The surface this binder covers is a mixed one: oily side chains from helices and strands sit beside a cluster of acidic residues, with a more basic helix and loop further along. It belongs to a protein related to monothiol glutaredoxin-4, from Hanseniaspora. No binding effect described here was measured; each one, like every structure, is a computational prediction.

Target sequence: MPLFEITSNKQFTELSSANPSTLKTLFFYADWAHNCAQAIENYKKTSEQYPENEFFSIDAEANPEISEIFDISAVPYYIFIKESSIIKELSSADPQEFLNTYKQVIASQSASDNKSTSKSSDDEEEEETEEQLNERLKQLTAAAPVMLFMKGTPSEPKCGFSRQMVGILREHQVRFGFFDILKDDTVRQGLKKFSDWPTFPQLYINGELVGGLDIIKESLEEDPEFFTQSLAN

Starting binder, a minibinder of 83 residues: SSYRFRNINFILIQLVIKLLDMLPDEVRRRIKRVMRRFRKGEDPEEVLEEMIEILREFLRDYGPDEETRRLVEILIRFLERQR

Structure prediction before any mutation:
């Protein structure tokens, strides 16, 4: 019957550790996100309809470390927990999509006595946003003749691999556009699937993935004119 | 084996969040960086080993109080059982 508004790390860990057999839902929201207003009201109504389950409301900005550990990059966001395991996650601004997902989660819990726990709870549909995302990624990867997707910016890289890639491009006098994937997790995660390449930095030439740092180093060792030849076409 | 890592995801997250309040800023940043890799689905064995290494270094180099040391040792043992 509890809808818990989380205000500290300690409160979160104490409340979420209790009653591990109880289905728990985490709801991440932010006041600056206009798409959260309906989600907040719907979440509260849902919590009142299922008083046997536990509901956690987490203002992502007021709880920055919790949000960072869960890697929350968009709101509203939902995480479903049973038996101390994350069984499903949902990124959606549509209250009806949350309700449908919640009912599916509850139904699978009722049927779990039949030792059907081997089914994956992550196989649900996603979205219309995937097609829109792929189109946006095609545009981003081709936005300049050379595009670098990196952690941070060329003037302030946030990881050593991104810093080294920037250094290589500057050393070879390659002009490049860039995108800081730490500022847009949808692009970050989408590029991994889009390119079938799981790490950053990622370098694209004329809209085609060349690779990450190791591939670029290898290409330059084999051909010191790699960039000149790649860009001459 | 992949089911074991799914089952511990929330327990690990809870333990890490509890510990963050007790850590110096440098150690907190390192742990948060490793946890982001875990949540993004990077190699879970590499993440486990890196986390264990950070925590052992913390115990060795910072000499924390008894309460902090005990919680860190609990977390290290938890991580070691997941190997």

In the starting model, the binder's first two helices did most of the work. On the first, Phe10 and Ile13 lay against the target's Phe70, while Ile17 reached target residues Phe12, Ile66 and Ile69. Gln14 hydrogen-bonded to the target's Ser16 and Ser17. On the second helix, Arg28, Lys32, Arg36 and Arg39 formed salt bridges with the target's acidic residues, Glu65, Glu68 and Glu89 among them. This starting binder served as the first reference, and each step made one change to the best design so far.

The first step put histidine in place of Phe10, on the first helix. The outcome of this change for engagement of the target was a large predicted loss. Phe10 had sat among the target's Phe12, Ser16, Phe70, Ile81 and Ser84. With histidine, the model no longer settled on a trustworthy placement, so no new contacts could be read. Histidine is also aromatic, but it is smaller and more polar, which probably suited this largely oily site less well. Phe10 stayed.

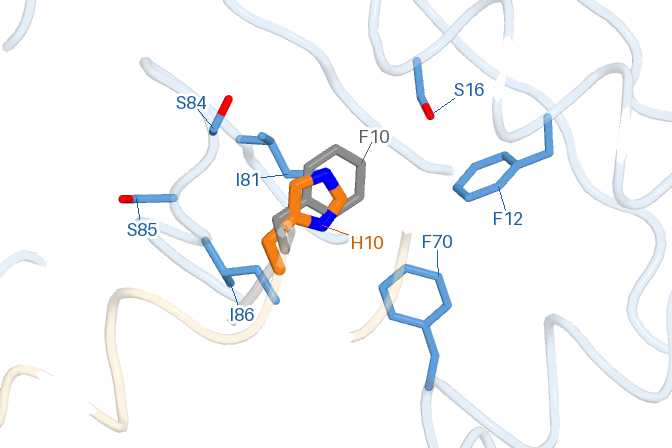
Histidine in place of the binder's Phe10, laid onto the earlier design's pose, with the old side chain in gray, the new one in orange and target residues including Phe12, Phe70 and Ile81 in blue. In every panel, a dashed line is a polar contact in that particular model; the text follows the consensus of the predictions, so the two can differ.

The next step tried glutamate in place of Phe10. Predicted affinity of the binder for the target following this change, with the best design so far as reference, decreased greatly. The original phenylalanine had the same neighbors as before, the target's Phe12, Phe70 and Ile81 among them. The glutamate model gave no dependable placement of the binder. A likely reason is that a negative charge is poorly suited to a site lined by oily side chains. The design was left unchanged.

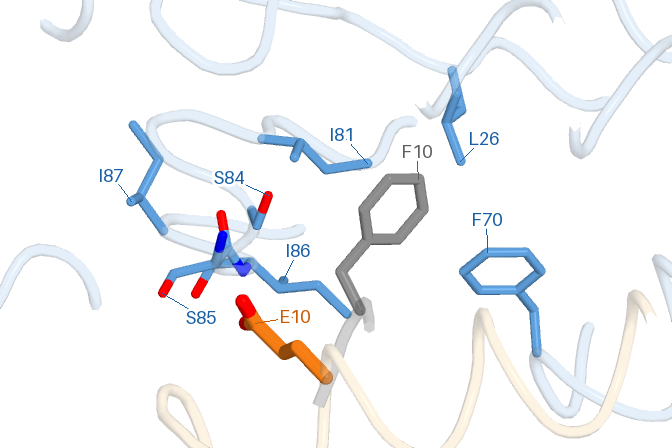
Glutamate in place of the binder's Phe10, laid onto the earlier design's pose, with target residues including Leu26, Phe70, Ile81 and Ile86.

Attention then moved to the second helix, with glycine in place of Lys32. With this change, the binder was predicted to grip the target worse. Lys32 had made salt bridges with the target's Glu65 and Glu68 and had also lain against Glu68 and Ile69. Glycine kept only a faint touch on Glu68, and the modelled pose shifted. Glycine has no side chain to replace either the charge or the bulk of lysine, which may account for the loss. Lys32 was kept.

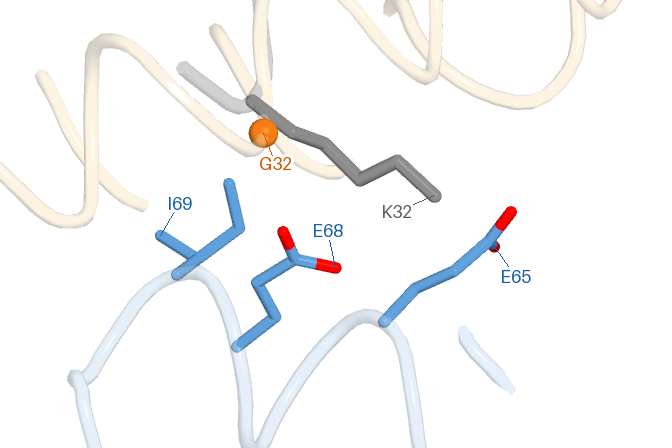
Glycine in place of the binder's Lys32, with the target's Glu65, Glu68 and Ile69.

This step put leucine in place of Arg83, the binder's last residue, in a loop. Upon this change, the complex with the target was predicted to form more readily. Neither arginine nor leucine had a steady contact with the target. The pose did shift, and contacts appeared elsewhere: the binder's Asn9 against the target's Ile86, Arg36 against Glu68, and Asp43 against Leu182. These accompanied the gain, but they do not show how a change at the chain's end produced it. Leu83 was carried forward in the new best design so far.

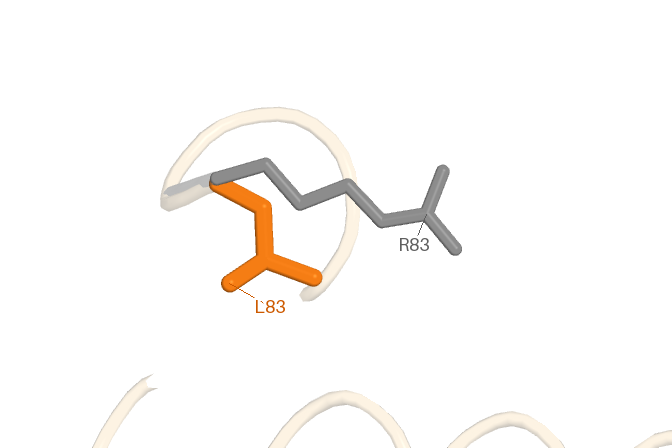
Leucine in place of the binder's Arg83, with the old binder laid onto the new pose and no target residue close enough to be drawn.

Asparagine in place of Ser2, in the loop at the start of the binder, came next. For this variant, the predicted binding affinity held steady. Ser2 had no lasting contact with the target, and asparagine only grazed the target's Asp185. Elsewhere, the binder's Arg36 no longer rested against the target's Glu68. Asparagine, like serine, is polar and uncharged, so the exchange perhaps offered little new at this fringe. Ser2 was retained.

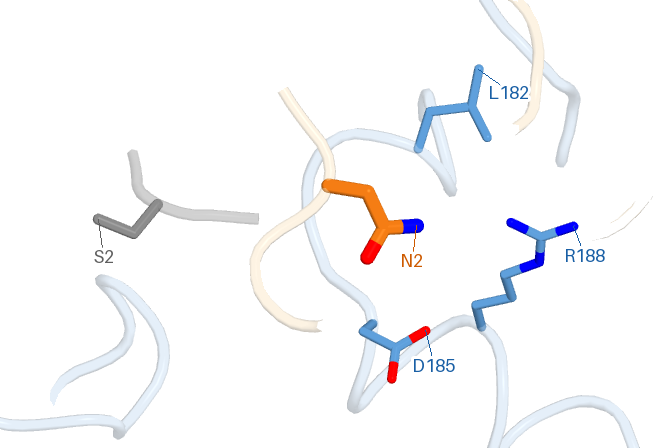
Asparagine in place of the binder's Ser2, with the old binder laid onto the new pose and the target's Leu182, Asp185 and Arg188.

On the first helix, the next change was serine in place of Ile17. Introducing it gave a large modelled decline in binding. Ile17 had been in contact with the target's Asn9, Phe12, Thr13, Ile66 and Ile69, a mostly oily neighborhood. With serine, the placement of the binder became too uncertain to interpret. Serine is smaller and polar, so it probably could not replace the oily bulk of isoleucine. Ile17 remained in the design.

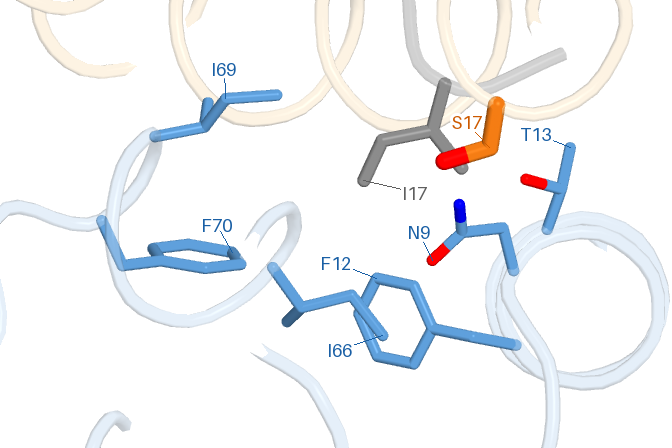
Serine in place of the binder's Ile17, with target residues including Phe12, Thr13, Ile66 and Ile69.

One position along, arginine was put in place of Lys18. The outcome of this change for engagement of the target was no predicted change. Lys18 had rested against the target's Thr13, and arginine did the same. Some contacts dropped out elsewhere: the binder's Arg36 with the target's Glu68, Glu45 with Gln189, and Glu46 with Lys151. Both side chains are long and positively charged, which may be why the swap was tolerated. Lys18 stayed in place.

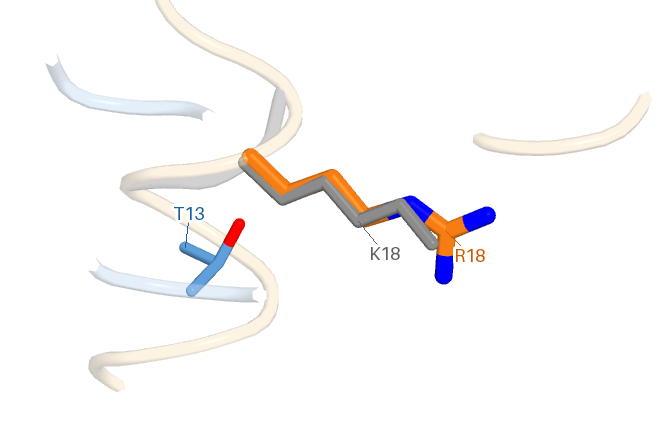
Arginine in place of the binder's Lys18, with the old binder laid onto the new pose and the target's Thr13.

Further along the same helix, glutamate took the place of Asp21. Predicted affinity of the binder for the target following this change, with the best design so far as reference, was maintained. Asp21 had hydrogen-bonded to the target's Asn9 while sitting near the like-charged Glu65. Glutamate kept the bond to Asn9. Three contacts from the binder's second helix were lost: Lys32 with the target's Ile69, Arg36 with Glu68, and Lys40 with Asp71. The two acids share the same charge and similar chemistry, a plausible reason for the even result. Asp21 was retained.

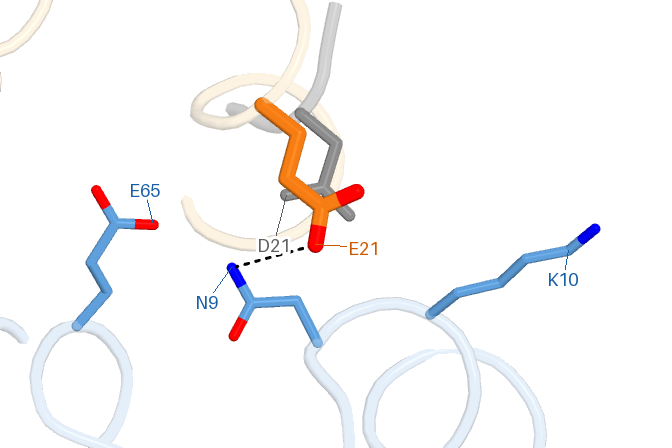
Glutamate in place of the binder's Asp21, with the target's Asn9, Lys10 and Glu65.

The third helix was tested with arginine in place of Glu45. With this change, the binder was predicted to grip the target worse. Glu45 had made salt bridges with the target's Arg188 and Lys192 and a hydrogen bond to Gln189, despite sitting near the like-charged Asp185. Arginine held no steady contact there. Contacts made by the binder's Asn9, Lys32 and Arg36 were lost too. Putting a positive charge near two basic target residues was probably unfavorable. Glu45 was kept.

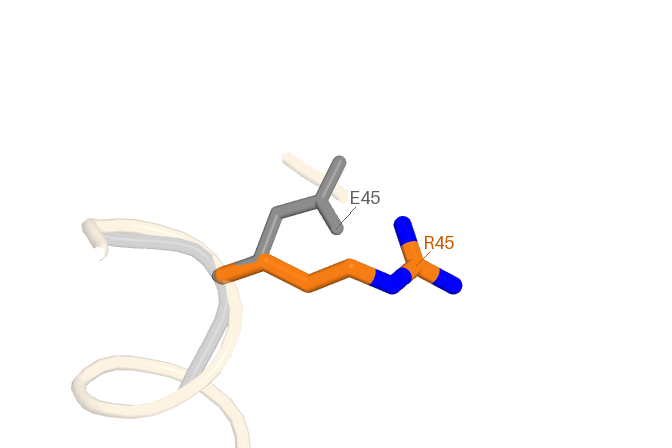
Arginine in place of the binder's Glu45, with the old binder laid onto the new pose and no target residue close enough to be drawn.

Back on the second helix, this step tried glutamate in place of Lys32. Upon this change, the complex with the target was predicted to form less readily. Lysine's salt bridges with the target's Glu65 and Glu68 disappeared, as did its contact with Ile69; glutamate still lay against Glu68. The binder's Lys40 also lost its contact with the target's Asp71. Repulsion between the new negative charge and the target's acids is a likely cause. Lys32 remained.

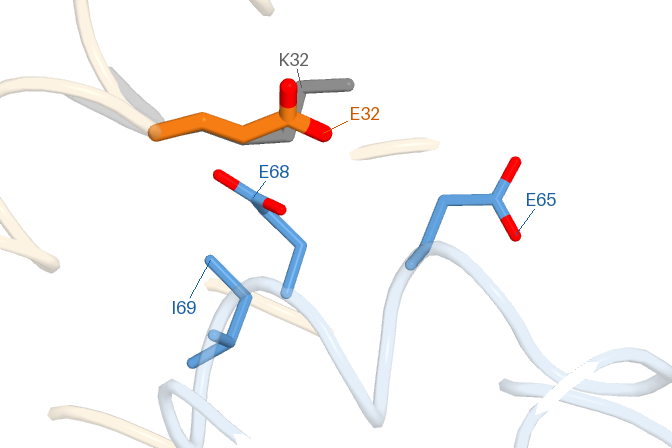
Glutamate in place of the binder's Lys32, with the target's Glu65, Glu68 and Ile69.

The first helix was revisited with lysine in place of Phe10. For this variant, the predicted binding affinity declined sharply. In the best design so far, Phe10 touched the target's Ile86 as well as Phe12, Ser16, Phe70, Ile81 and Ser84. Once lysine was there, the model offered no placement that could be relied on. Lysine is long but charged, and its charge was probably a poor match for these oily neighbors. Phe10 was retained.

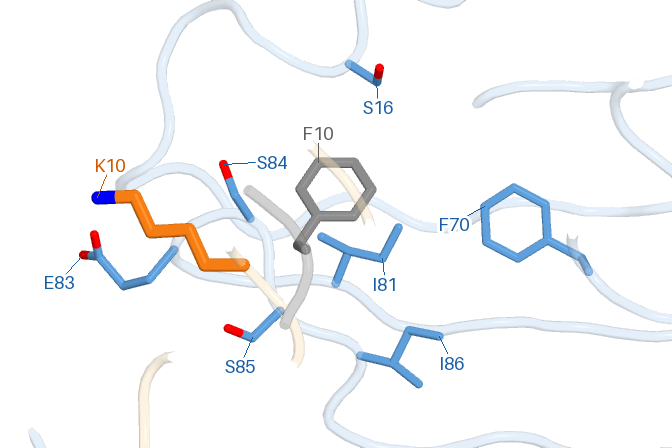
Lysine in place of the binder's Phe10, with target residues including Phe70, Ile81, Glu83 and Ile86.

At the start of the chain, arginine was placed at Ser2. Introducing arginine in place of Ser2 gave no predicted shift in binding. Serine had made no steady contact, and arginine managed only a light brush with the target's Leu182 and Lys183. Arginine is larger and charged, but its positive charge had little to gain beside a lysine, which may be why the added reach brought no benefit. Ser2 stayed.

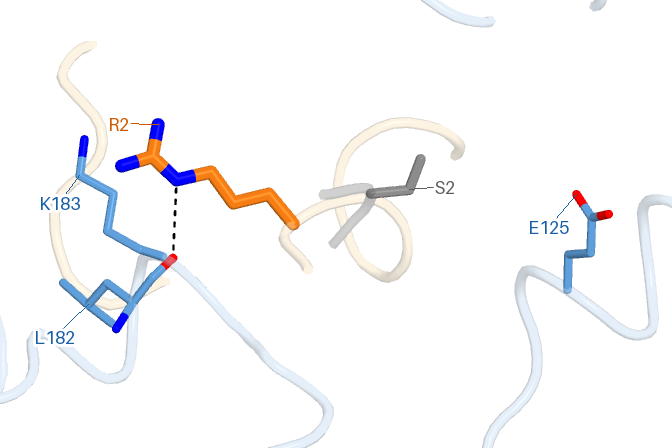
Arginine in place of the binder's Ser2, with the target's Glu125, Leu182 and Lys183.

On the second helix, isoleucine was put in place of Lys32. The outcome of this change for engagement of the target was a predicted improvement. Lysine's salt bridges with the target's Glu65 and Glu68 were gone, yet isoleucine rested against both of those residues and against Ile69. Nearby, the binder's Arg36 exchanged its salt bridge with the target's Glu68 for one with Asp71, and Ile17 lost its contact with Ile69. Oily bulk beside Ile69 may have been worth more than the lost charge pairing. Ile32 joined Leu83 in the new best design so far.

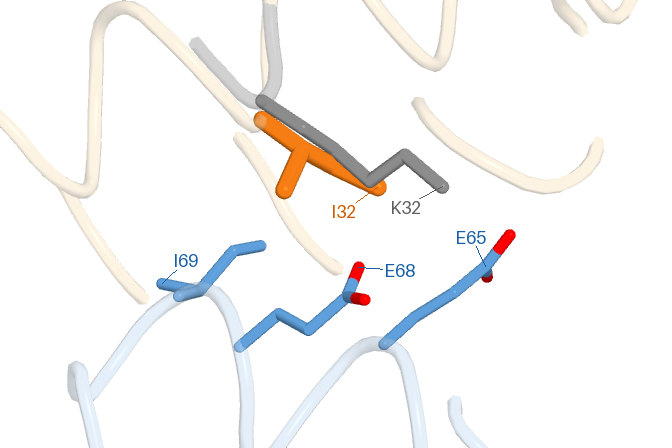
Isoleucine in place of the binder's Lys32, with the target's Glu65, Glu68 and Ile69.

Asparagine in place of Ser2 was then tried again, now with Ile32 present. Predicted affinity of the binder for the target following this change, with the best design so far as reference, was maintained. Asparagine lay against the target's Asp185, where serine had held nothing steady, and the binder's Ile17 regained its contact with the target's Ile69. Neither contact brought a predicted gain. A small, uncharged side chain probably had little to offer beside an acidic residue. The design kept Ser2.

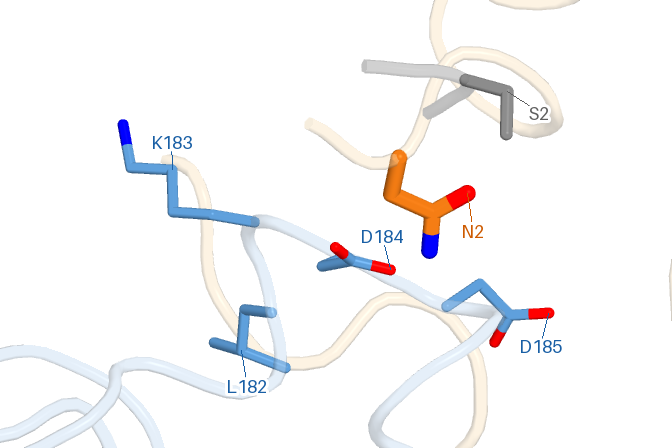
Asparagine in place of the binder's Ser2, with the old binder laid onto the new pose and the target's Leu182, Lys183, Asp184 and Asp185.

The third helix was visited again, with aspartate in place of Glu45. With this change, the binder was predicted to grip the target worse. Glu45 had paired with the target's Arg188 and Lys192 and bonded to Gln189. Aspartate instead made a salt bridge with Lys151 and lay against Cys159 and Phe161, as the pose shifted. The binder's Asp43 lost its own contacts with Lys151, and Asn9 its hydrogen bond to the backbone of Ile86. Aspartate has the same charge but is shorter, which may have cost it the original partners. Glu45 stayed.

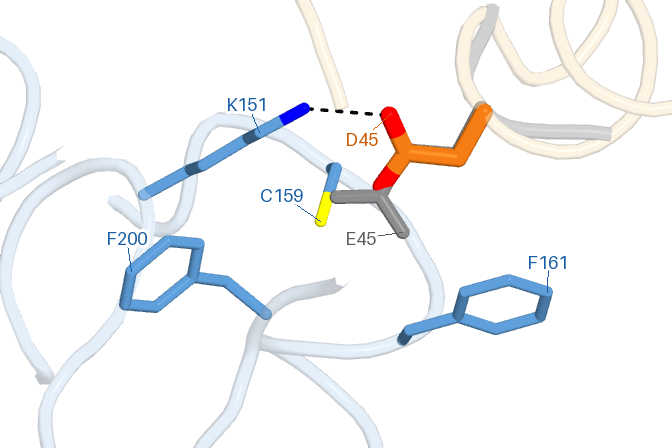
Aspartate in place of the binder's Glu45, with the old binder laid onto the new pose and the target's Lys151, Cys159, Phe161 and Phe200.

At the end of the second helix, arginine was put in place of Lys40. Upon this change, the complex with the target was predicted to form as readily as before. Lys40 had rested against the target's Asp71. Arginine did too, adding a salt bridge with Asp71 and a hydrogen bond to the backbone of Arg170. Meanwhile, the binder's Asp43 lost its contacts with the target's Lys151 and Leu182. Those losses may have offset the new bonds. Lys40 was retained.

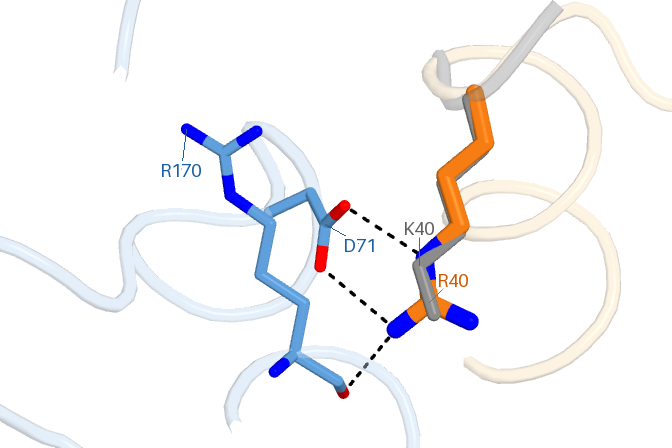
Arginine in place of the binder's Lys40, with the target's Asp71 and Arg170.

The best design overall therefore carried two changes from the starting binder, leucine in place of Arg83 and isoleucine in place of Lys32. It was predicted to bind far better than the start, through a confidently modelled interface.

Final binder: SSYRFRNINFILIQLVIKLLDMLPDEVRRRIIRVMRRFRKGEDPEEVLEEMIEILREFLRDYGPDEETRRLVEILIRFLERQL

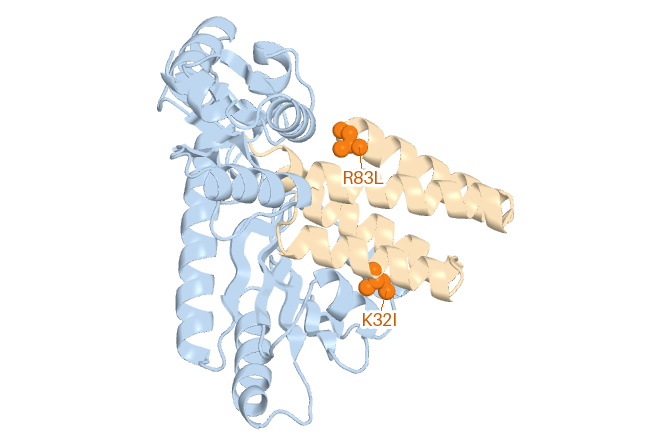
The whole final complex, with the target in pale blue, the binder in pale orange and the side chains that differ from the start, Leu83 and Ile32, as orange spheres.

Taken together, the predictions favor a binder that meets the target's oily patch with oily side chains. Position 10 wanted phenylalanine, close to the target's Phe12, Phe70 and Ile81; histidine, glutamate and lysine all brought large predicted losses. Position 17 favored isoleucine over serine, the only alternative tried. At position 32, isoleucine beside the target's Ile69 was preferred to lysine, although lysine could pair with Glu65 and Glu68. Glycine and glutamate there were both worse than lysine, so missing bulk and added negative charge are best avoided.

Near the target's Arg188 and Lys192, position 45 favored glutamate. Arginine, with the opposite charge, and aspartate, with the same charge on a shorter side chain, were both predicted to be worse. Positions 18, 21 and 40 tolerated swaps that preserved charge, but more drastic changes there were not tried. Position 2 appeared indifferent to asparagine and arginine, so a new contact at the edge need not mean stronger predicted binding. Leucine at position 83 was favored over arginine, but without a direct contact to explain it, that result is a weak basis for a general rule.